The surface this binder covers belongs to an actinomycete protein with a PadR transcription regulator N-terminal domain. It centres on a helix where glycines leave shallow ground between valine, threonine and tyrosine side chains, with an aspartate at one end and several arginines around the rim.

The target's sequence is: MSASSSLREPSYYILAALLDGPMHGYAIIKHAAQASQGRVNLAVGTLYGALDRLAGEGRVSVDREEIVEGRTRRYYRLTDLGRQALIAEASRMQHAAGVVFRRLATPIVGPA

The starting design, a 66-residue minibinder, is: EEYYNYNYNREDVDALIASYRRRFGRQNREFERIAAAYYRGKMSPTESDRRLAAIYTRAMYAKGLV

The two are predicted to dock like this:
């Protein structure tokens, strides 16, 4: 298994959706789309592929399952490793954004 | 019907394929044909995700897994 320190953007928003507690797959899709302002718009199949990868990496786990209207609803939770990966990626992005915004700290106003 | 704004790479598609095969095996001929085209470089990762995700989505609904 190759080591990678960065999260793919869909994985970032999947993990972020789980910060406030366990969620089922459809709720994760809706949360990721809203949080990413439409940039991450996951099909169910794409979501479950990503969740299986994240689970194999130890970043999420199944919290529980329940039956809702005759269908299985599986809830996923963020693990400690998943939380650590999410925070590391958020910190990396905050630092990267700072490179740009520090250079924009003195606004250019008026005629050029 | 689904609109993808994200460009997927090979790691994304590889994970989707592995996940599908783990849950449903290798009996879906259309899935395996598309996966083969992807592995032979005949289909881009983004197009492969779109097609394979649609099959995966239908399989999840058919099994009541949503």
């Amino acid at each position: 298994m190759s080591a990678s320190s960065s999260l793919r953007e869909p994985s970032y928003y999947i993990l972020a959706a789980l910060l406030d507690g366990p969620m089922h797959g459809y709720a994760i899709i809706k949360h990721a789309a809203q949080a990413s302002q439409g940039r991450v718009n996951l099909a169910v199949g794409t979501l479950y592929g990503a969740l299986d990868r994240l689970a194999g990496e130890g970043r999420v786990s199944v919290d529980r399952e329940e039956i809702v209207e005759g269908r299985t609803r599986r809830y996923y939770r963020l693990t400690d490793l998943g939380r650590q990966a999410l925070i590391a990626e958020a910190s990396r992005m905050q630092h990267a954004a700072g490179v740009v915004f520090r250079r924009l700290a003195t606004p250019i106003v008026g005629p050029a | 019907e689904e609109y993808y704004n994200y460009n997927y790479n090979r790691e994304d598609v590889d994970a989707l394929i592995a996940s599908y095969r783990r849950r449903f095996g290798r009996q879906n001929r259309e899935f395996e044909r598309i996966a083969a085209a992807y592995y032979r470089g005949k289909m881009s990762p983004t197009e492969s995700d779109r097609r394979l995700a649609a099959i995966y989505t239908r399989a999840m609904y058919a099994k009541g897994l949503v």

The binder's N-terminal loop lies against target Arg8, Pro10 and Arg39. Its first helix meets target Asp52 and Arg53, while its third rests on target Val44, Gly45 and Tyr48. Every structure and outcome here reflects how a computer model sees the interface, and nothing is measured at the bench. Each design makes replacements in the running best binder, initially the starting design.

What happens with R23D and V66Y? Binder Arg23, in the first helix, forms a salt bridge with target Asp52 but sits near the like-charged target Arg74, while the terminal Val66 only grazes the target.

Computed binding goes down sharply, and no reliable bound arrangement emerges. An aspartate might suit target Arg74, but it probably turns attraction to Asp52 into repulsion. The new tyrosine may share the blame.

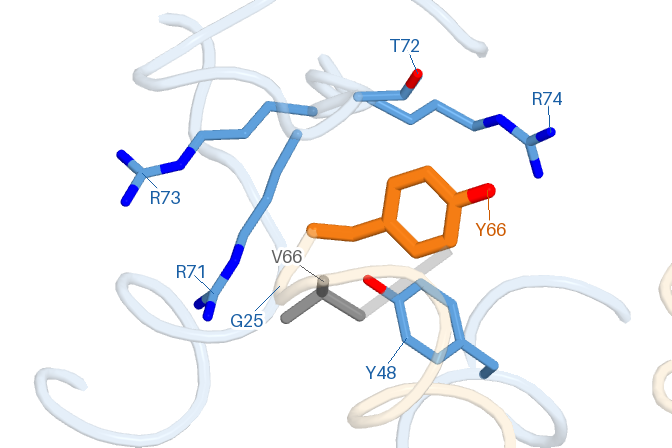
V66Y near target Tyr48, Arg71 and Thr72, with the old side chain gray, the new one orange and target residues blue. Each close-up shows one of several predicted models, with close polar atoms joined by dashes; a bond that most other predictions lack is treated as absent in the text.

How do the conservative replacements Y56F and T57S fare in the third helix? Binder Tyr56 lies against target Gly45 and Tyr48, and binder Thr57 touches target Val44 while hydrogen bonding to the Gly45 backbone.

This design is predicted to bind worse. Phenylalanine keeps the ring's contacts and serine keeps the hydrogen bond, but the contact with target Val44 disappears. Threonine's missing methyl group is a plausible cause, although tyrosine's hydroxyl may matter too.

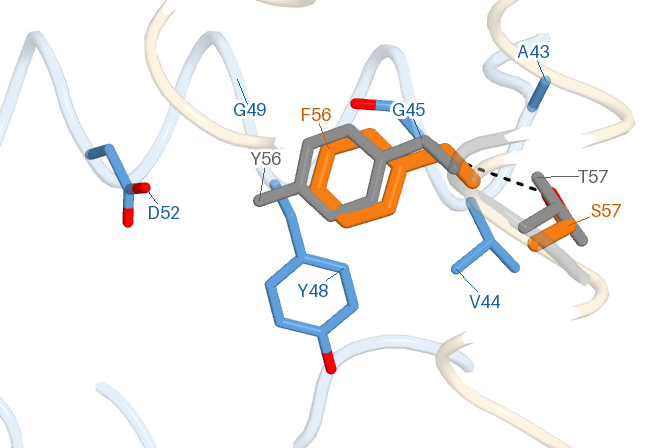
Y56F and T57S beside target Val44, Gly45 and Tyr48.

What does added hydrophobic bulk do, through S19L and A53I? In the binder's first helix, Ser19 hydrogen bonds to target Asp52 and the Tyr48 backbone; in its third, Ala53 skims target Ala43, Gly45 and Thr46.

The predicted effect is strongly negative, leaving the binder's placement uncertain. Leucine cannot supply serine's side-chain hydrogen bonds, and either larger residue could crowd the target helix.

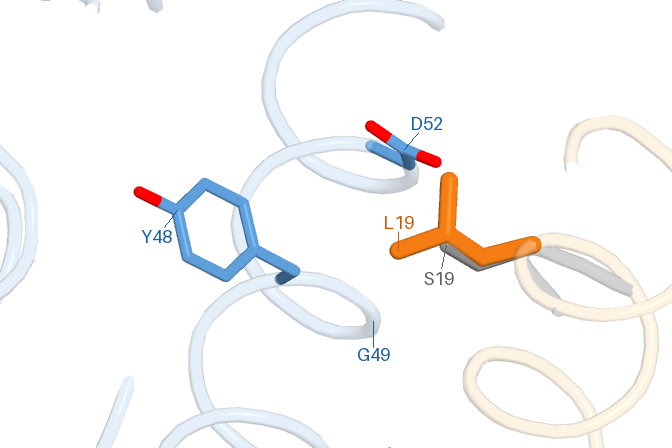
S19L laid onto the earlier design's pose, by target Tyr48, Gly49 and Asp52.

What about N5H with E11Y? Binder Asn5, in the N-terminal loop, hydrogen bonds to the target's Gly38 backbone and touches its Arg39. Binder Glu11, in the first helix, forms a salt bridge with target Arg53.

The modelled interaction gets weaker. The histidine finds no lasting partner, and the tyrosine settles against target Thr46 and Ala50. That packing apparently fails to repay the lost polar contacts.

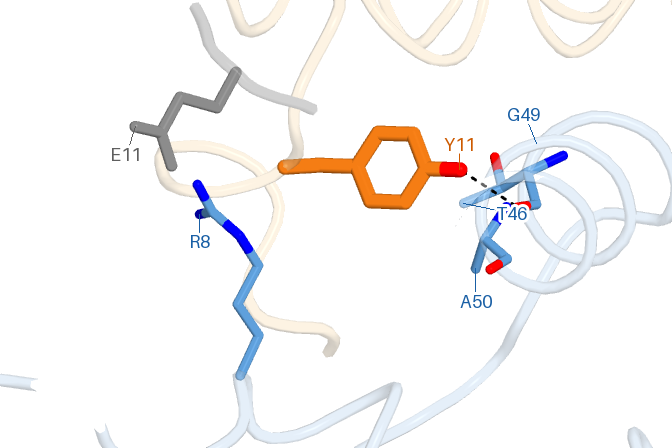
E11Y near target Thr46 and Ala50, with the old binder laid onto the new pose.

What follows from E1Q and A18R? Neither Glu1, at the binder's N-terminus, nor Ala18, in its first helix, keeps in contact with the target.

Computed binding goes up, and this becomes the running best. The new residues make no steady contact either, though binder Tyr4 now leans on target Arg39. The contacts do not explain how the replacements help, or which one does.

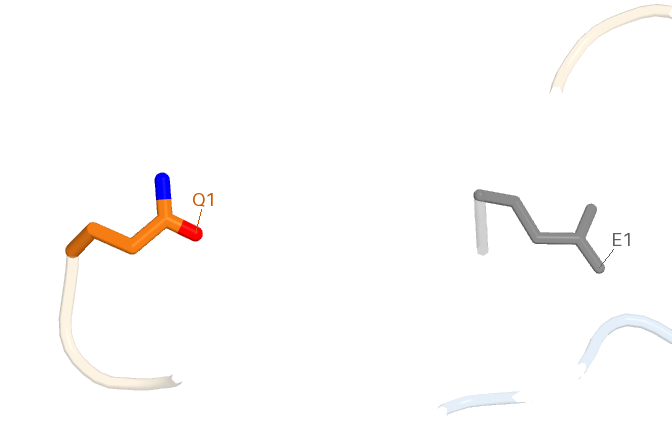
E1Q, with the old binder laid onto the new pose and no target residue close enough to draw.

With those two carried forward, how do A15S and L65E do? Binder Ala15, in the first helix, touches target Arg53, and binder Leu65, in the C-terminal tail, rests on target Thr72.

The result is a far poorer predicted binder. Serine preserves the alanine's contact and binder Asn7 gains a backbone hydrogen bond to target Arg8, but the glutamate only brushes target Tyr48 and Thr72. Looser tail packing may contribute, though the visible changes seem small for such a loss.

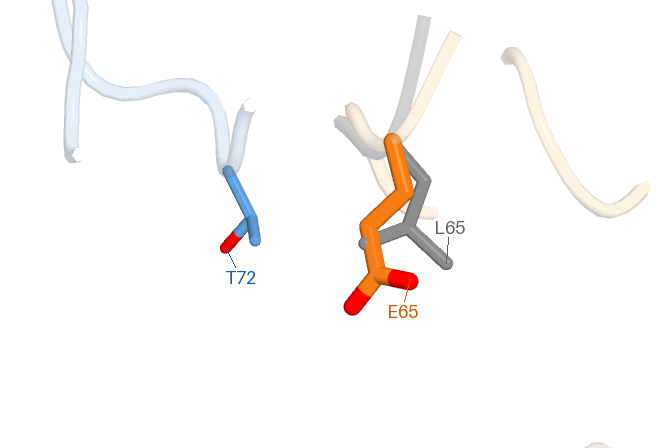
L65E beside target Thr72.

What if methionines enter through Y4M and S19M? Binder Tyr4 lies against target Arg39, and binder Ser19 has its hydrogen bonds to target Asp52 and Tyr48.

The modelled interaction gets much weaker, with no trustworthy complex to inspect. Methionine, like leucine, lacks serine's hydroxyl, which is a likely factor, but the loss of the loop's aromatic ring cannot be separated from it.

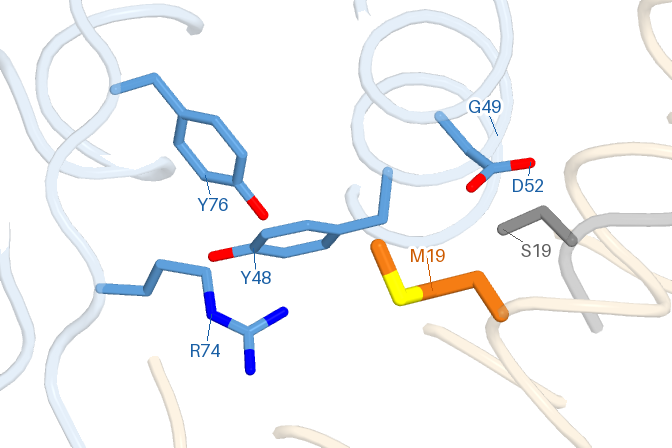
S19M near target Tyr48, Asp52 and Arg74.

How does Y6W, one aromatic residue for another, turn out? Binder Tyr6 hydrogen bonds to target Arg8, contacts target Glu9 and Pro10, and pairs backbone to backbone with target Arg39.

This design is predicted to bind far worse. Tryptophan still touches target Glu9 and Pro10 and reaches Val40, but the hydrogen bonds vanish, as does binder Tyr4's contact with target Arg39. The loop seems to depend on tyrosine's particular shape and hydrogen bonding.

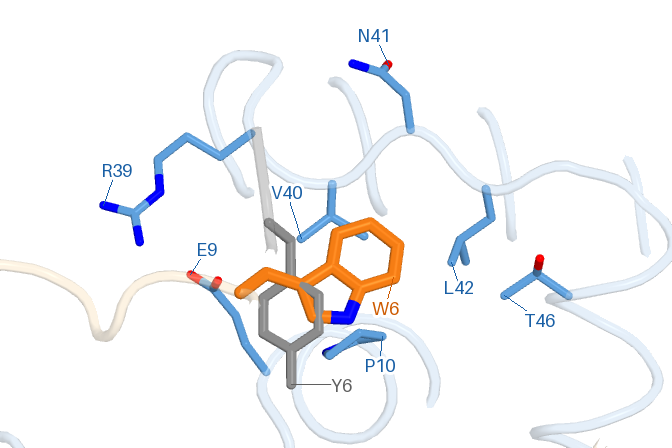
Y6W among target Glu9, Pro10, Arg39 and Val40.

What comes of pairing A15S with Y61L? Binder Ala15 sits against target Arg53, whereas binder Tyr61, in the third helix, has no regular partner on the target.

Computed binding drops steeply, and the binder cannot be placed with confidence. This pair alone cannot show which replacement is responsible.

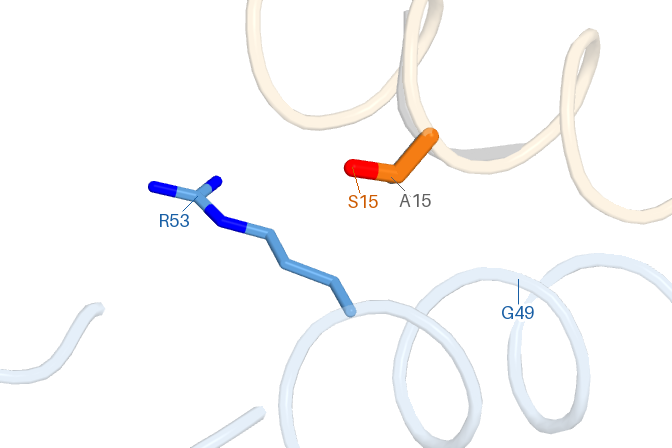
A15S beside target Gly49 and Arg53.

And L16K with M60F? Binder Leu16, in the first helix, lightly touches target Gly45, Thr46 and Gly49, while binder Met60, in the third, nestles against target Val44 and Tyr48.

The predicted effect is large and negative, with no dependable docking. Lysine may put a charge somewhere sheltered from water, or a rigid ring may fit poorly where flexible methionine can bend.

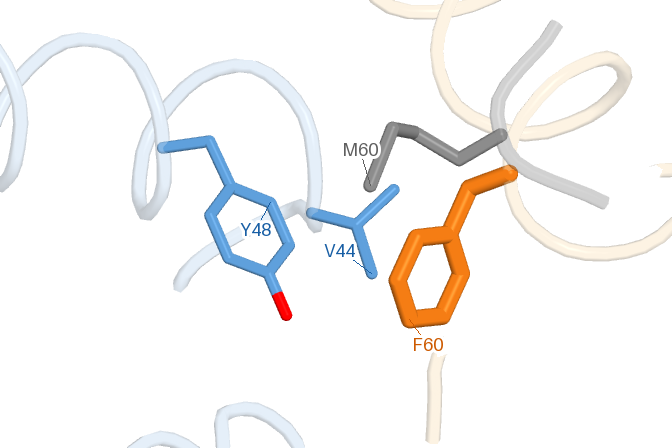
M60F next to target Val44 and Tyr48.

What does L65E do by itself, taking away the leucine that rests on target Thr72?

It gives a poorer predicted binder, though the loss is milder than with A15S alongside, suggesting that the serine carries its own cost. The glutamate scarcely reaches target Arg71 and Thr72, and binder Tyr4 leaves target Arg39. In this setting, packing seems to be surrendered without a salt bridge in return.

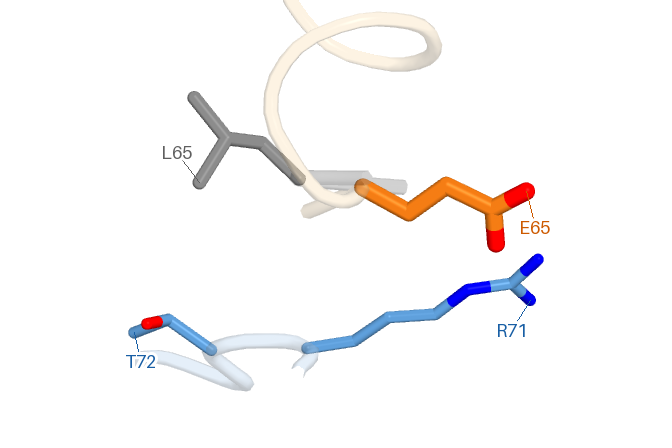
L65E near target Arg71 and Thr72.

How do Y61L and L65E behave together? Binder Tyr61 again starts without a steady contact, and binder Leu65 against target Thr72.

Computed binding falls a long way. The glutamate does pack against target Thr72 here, the new leucine finds no partner, and binder Tyr4 loses target Arg39. Since the fall exceeds that for L65E alone, suspicion turns to Y61L.

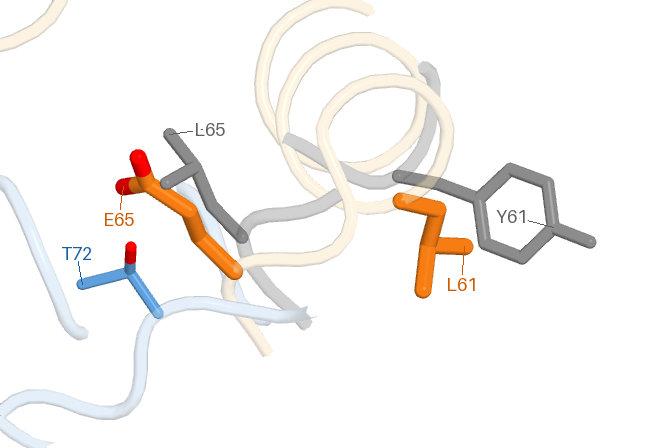
L65E and Y61L, with target Thr72.

What, then, of Y61L alone, at a position with no persistent target contact?

The design is predicted to bind much worse, and no convincing complex forms. This replacement could therefore account for the losses in both of its pairings. Direct contacts offer no explanation; perhaps the tyrosine supports the binder's own structure near the tail.

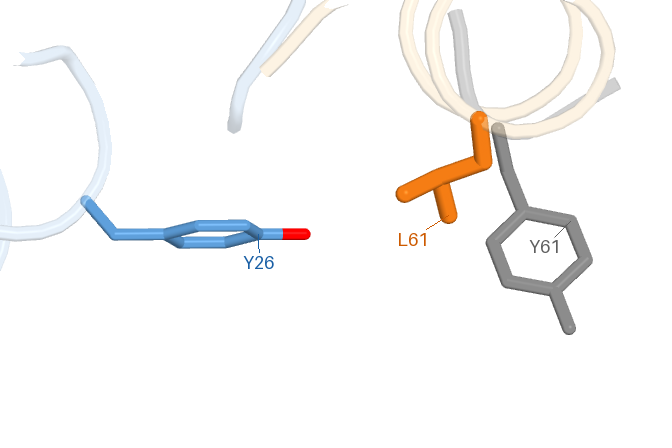
Y61L near target Tyr26.

What is the effect of S19A, which removes only the hydroxyl that hydrogen bonds to target Asp52 and the Tyr48 backbone?

The modelled interaction weakens greatly, and the binding position becomes unclear. Alanine is too small to cause crowding, so the missing hydroxyl is the simplest explanation that also fits leucine and methionine here.

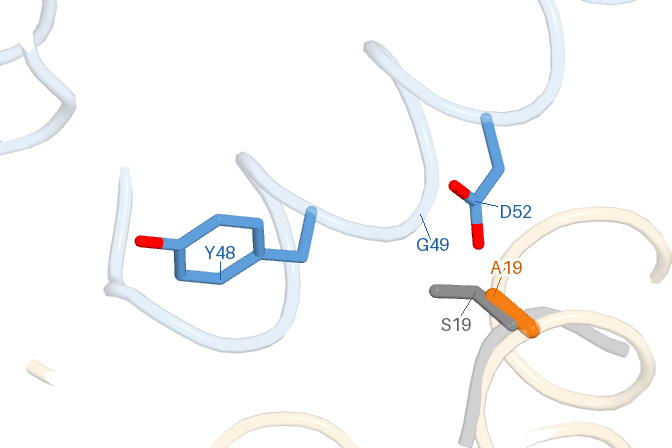
S19A beside target Tyr48, Gly49 and Asp52.

How does Y6L fare, putting an aliphatic side chain where the binder's tyrosine meets target Arg8, Glu9, Pro10 and Arg39?

It makes a much poorer predicted binder, without a credible bound structure. Leucine and tryptophan both lack the phenolic hydroxyl, which suggests that hydrophobic surface alone is insufficient and that the hydrogen bond to target Arg8 matters.

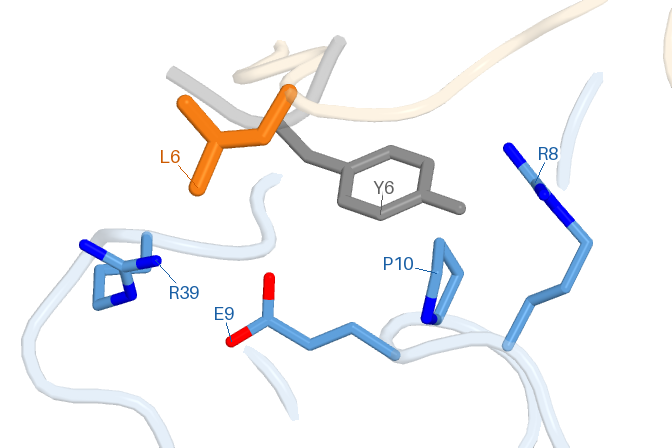
Y6L among target Arg8, Glu9, Pro10 and Arg39.

What about D49H? Binder Asp49, in the third helix, hydrogen bonds to target Thr46.

The predicted effect is positive, so D49H joins E1Q and A18R in the running best. Histidine packs against target Thr46 in place of the hydrogen bond, and binder Tyr61 now reaches target Val44. A largely neutral ring may suit threonine's partly nonpolar side chain and let the third helix sit more snugly.

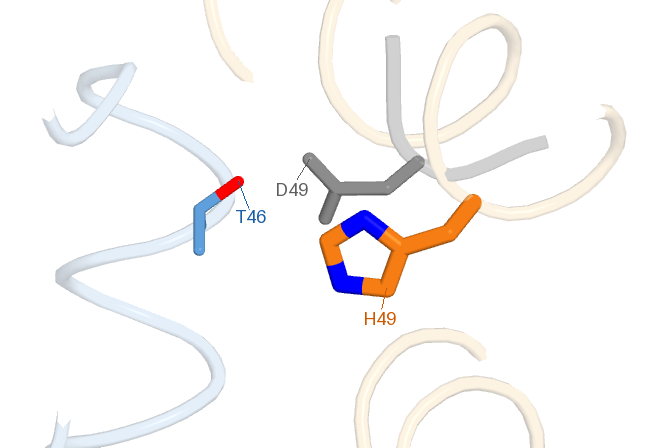
D49H beside target Thr46.

Where do R22G and A53K lead from there? Binder Arg22, in the first helix, forms a salt bridge with target Asp52 in the running best, and binder Ala53 just grazes target Gly45 and Thr46.

Computed binding goes far down, and no clear placement survives. Glycine removes the charge and tends to destabilize helices, while lysine, like isoleucine earlier, may be too large for alanine's spot. Either could be responsible.

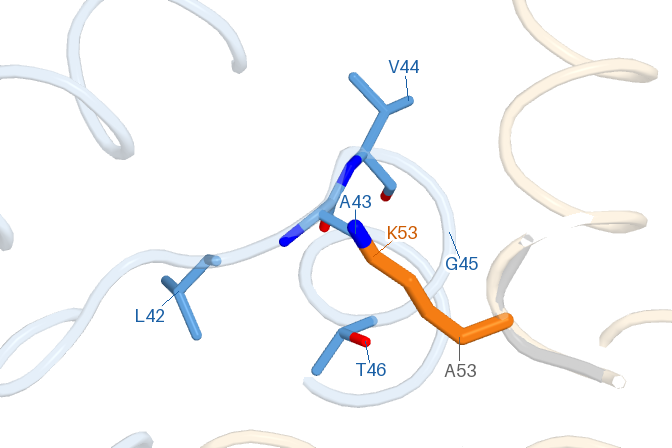
A53K laid onto the earlier design's pose, near target Ala43, Gly45 and Thr46.

What happens when Y8S and Y56Q exchange rings for smaller polar side chains? Binder Tyr8, in the N-terminal loop, rests on target Thr46, and binder Tyr56 covers target Gly45 and Tyr48.

The modelled interaction is far weaker, with the complex too uncertain to read. A broad ring probably suits the flat patch over a glycine, though either lost tyrosine could explain the result.

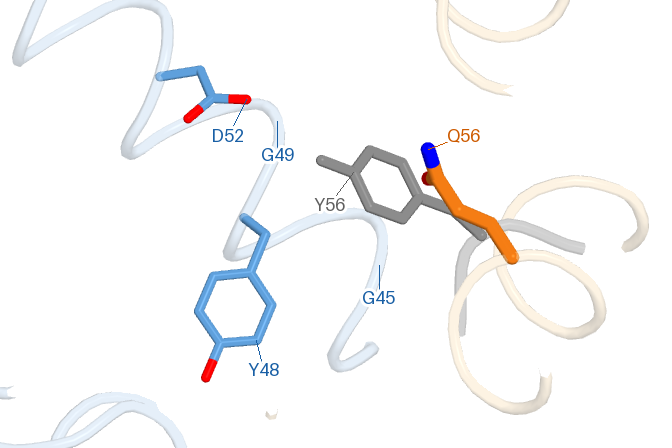
Y56Q by target Gly45, Tyr48 and Gly49.

How does K63Y combine with L65E? Binder Lys63, at the end of the third helix, has no steady target contact, and binder Leu65 now only skims target Tyr48 and Thr72.

This design is predicted to bind better and becomes the running best. The tyrosine merely brushes target Arg71, but the glutamate packs against target Tyr48 and Arg74, forms a salt bridge with that arginine and hydrogen bonds to target Tyr76. Binder Tyr4 gains target Pro10 and Leu42, binder Met60 gains a backbone hydrogen bond to target Arg71, and binder Val66 leaves target Val44. Glutamate, unfavorable earlier, seems to pay when it can reach polar partners. Whether K63Y, the inherited D49H or both allow this is unresolved.

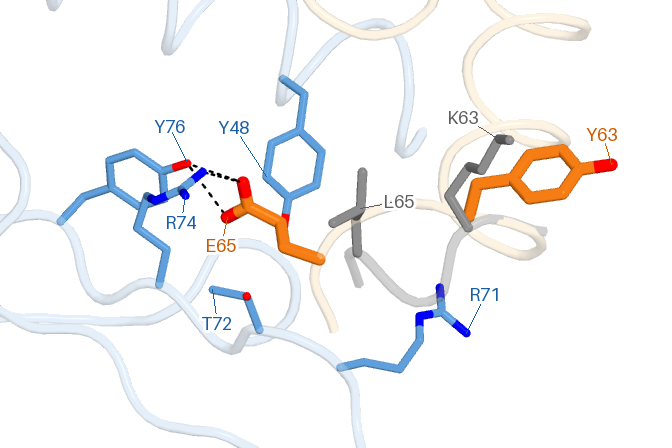
L65E and K63Y among target Tyr48, Arg71, Arg74 and Tyr76.

That design is the best overall. Carrying E1Q, A18R, D49H, K63Y and L65E, it is a far better predicted binder than the start, with a confidently modelled interface.

Its sequence is: QEYYNYNYNREDVDALIRSYRRRFGRQNREFERIAAAYYRGKMSPTESHRRLAAIYTRAMYAYGEV

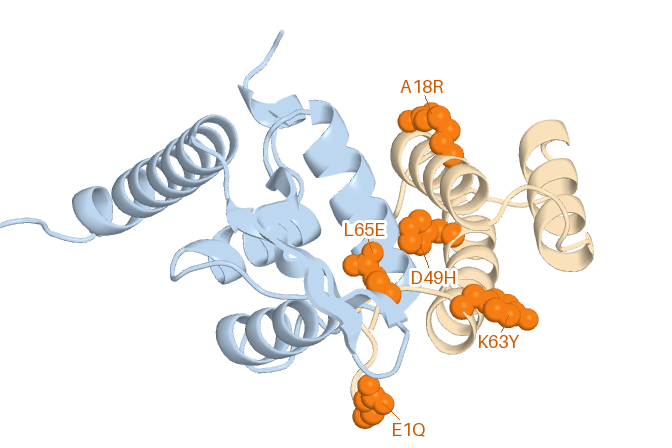
The whole final complex, with the target pale blue, the binder pale orange and side chains that differ from the start as orange spheres.

So what does this target want from a binder? The predictions favor serine at binder position 19, hydrogen bonding to target Asp52, and tyrosines at 6 and 61, the first against target Arg8 and Pro10, the second ending up against target Tyr26 and Val44. They also prefer histidine to aspartate at binder position 49, over target Thr46. Single replacements support each of these choices.

With less certainty, since the evidence comes from pairs, they favor covering the target helix with binder Tyr8, Tyr56, Thr57 and Met60, keeping alanine at 15 and 53, and retaining Leu16. Around that core they favor matched charges: binder arginines near target Asp52, binder Glu11 opposite target Arg53, and binder Glu65 where it can reach target Arg74. They argue against stripping the hydroxyl from binder Ser19, exchanging the interface tyrosines even for similar residues, and adding bulk or unpartnered charge where the helices meet.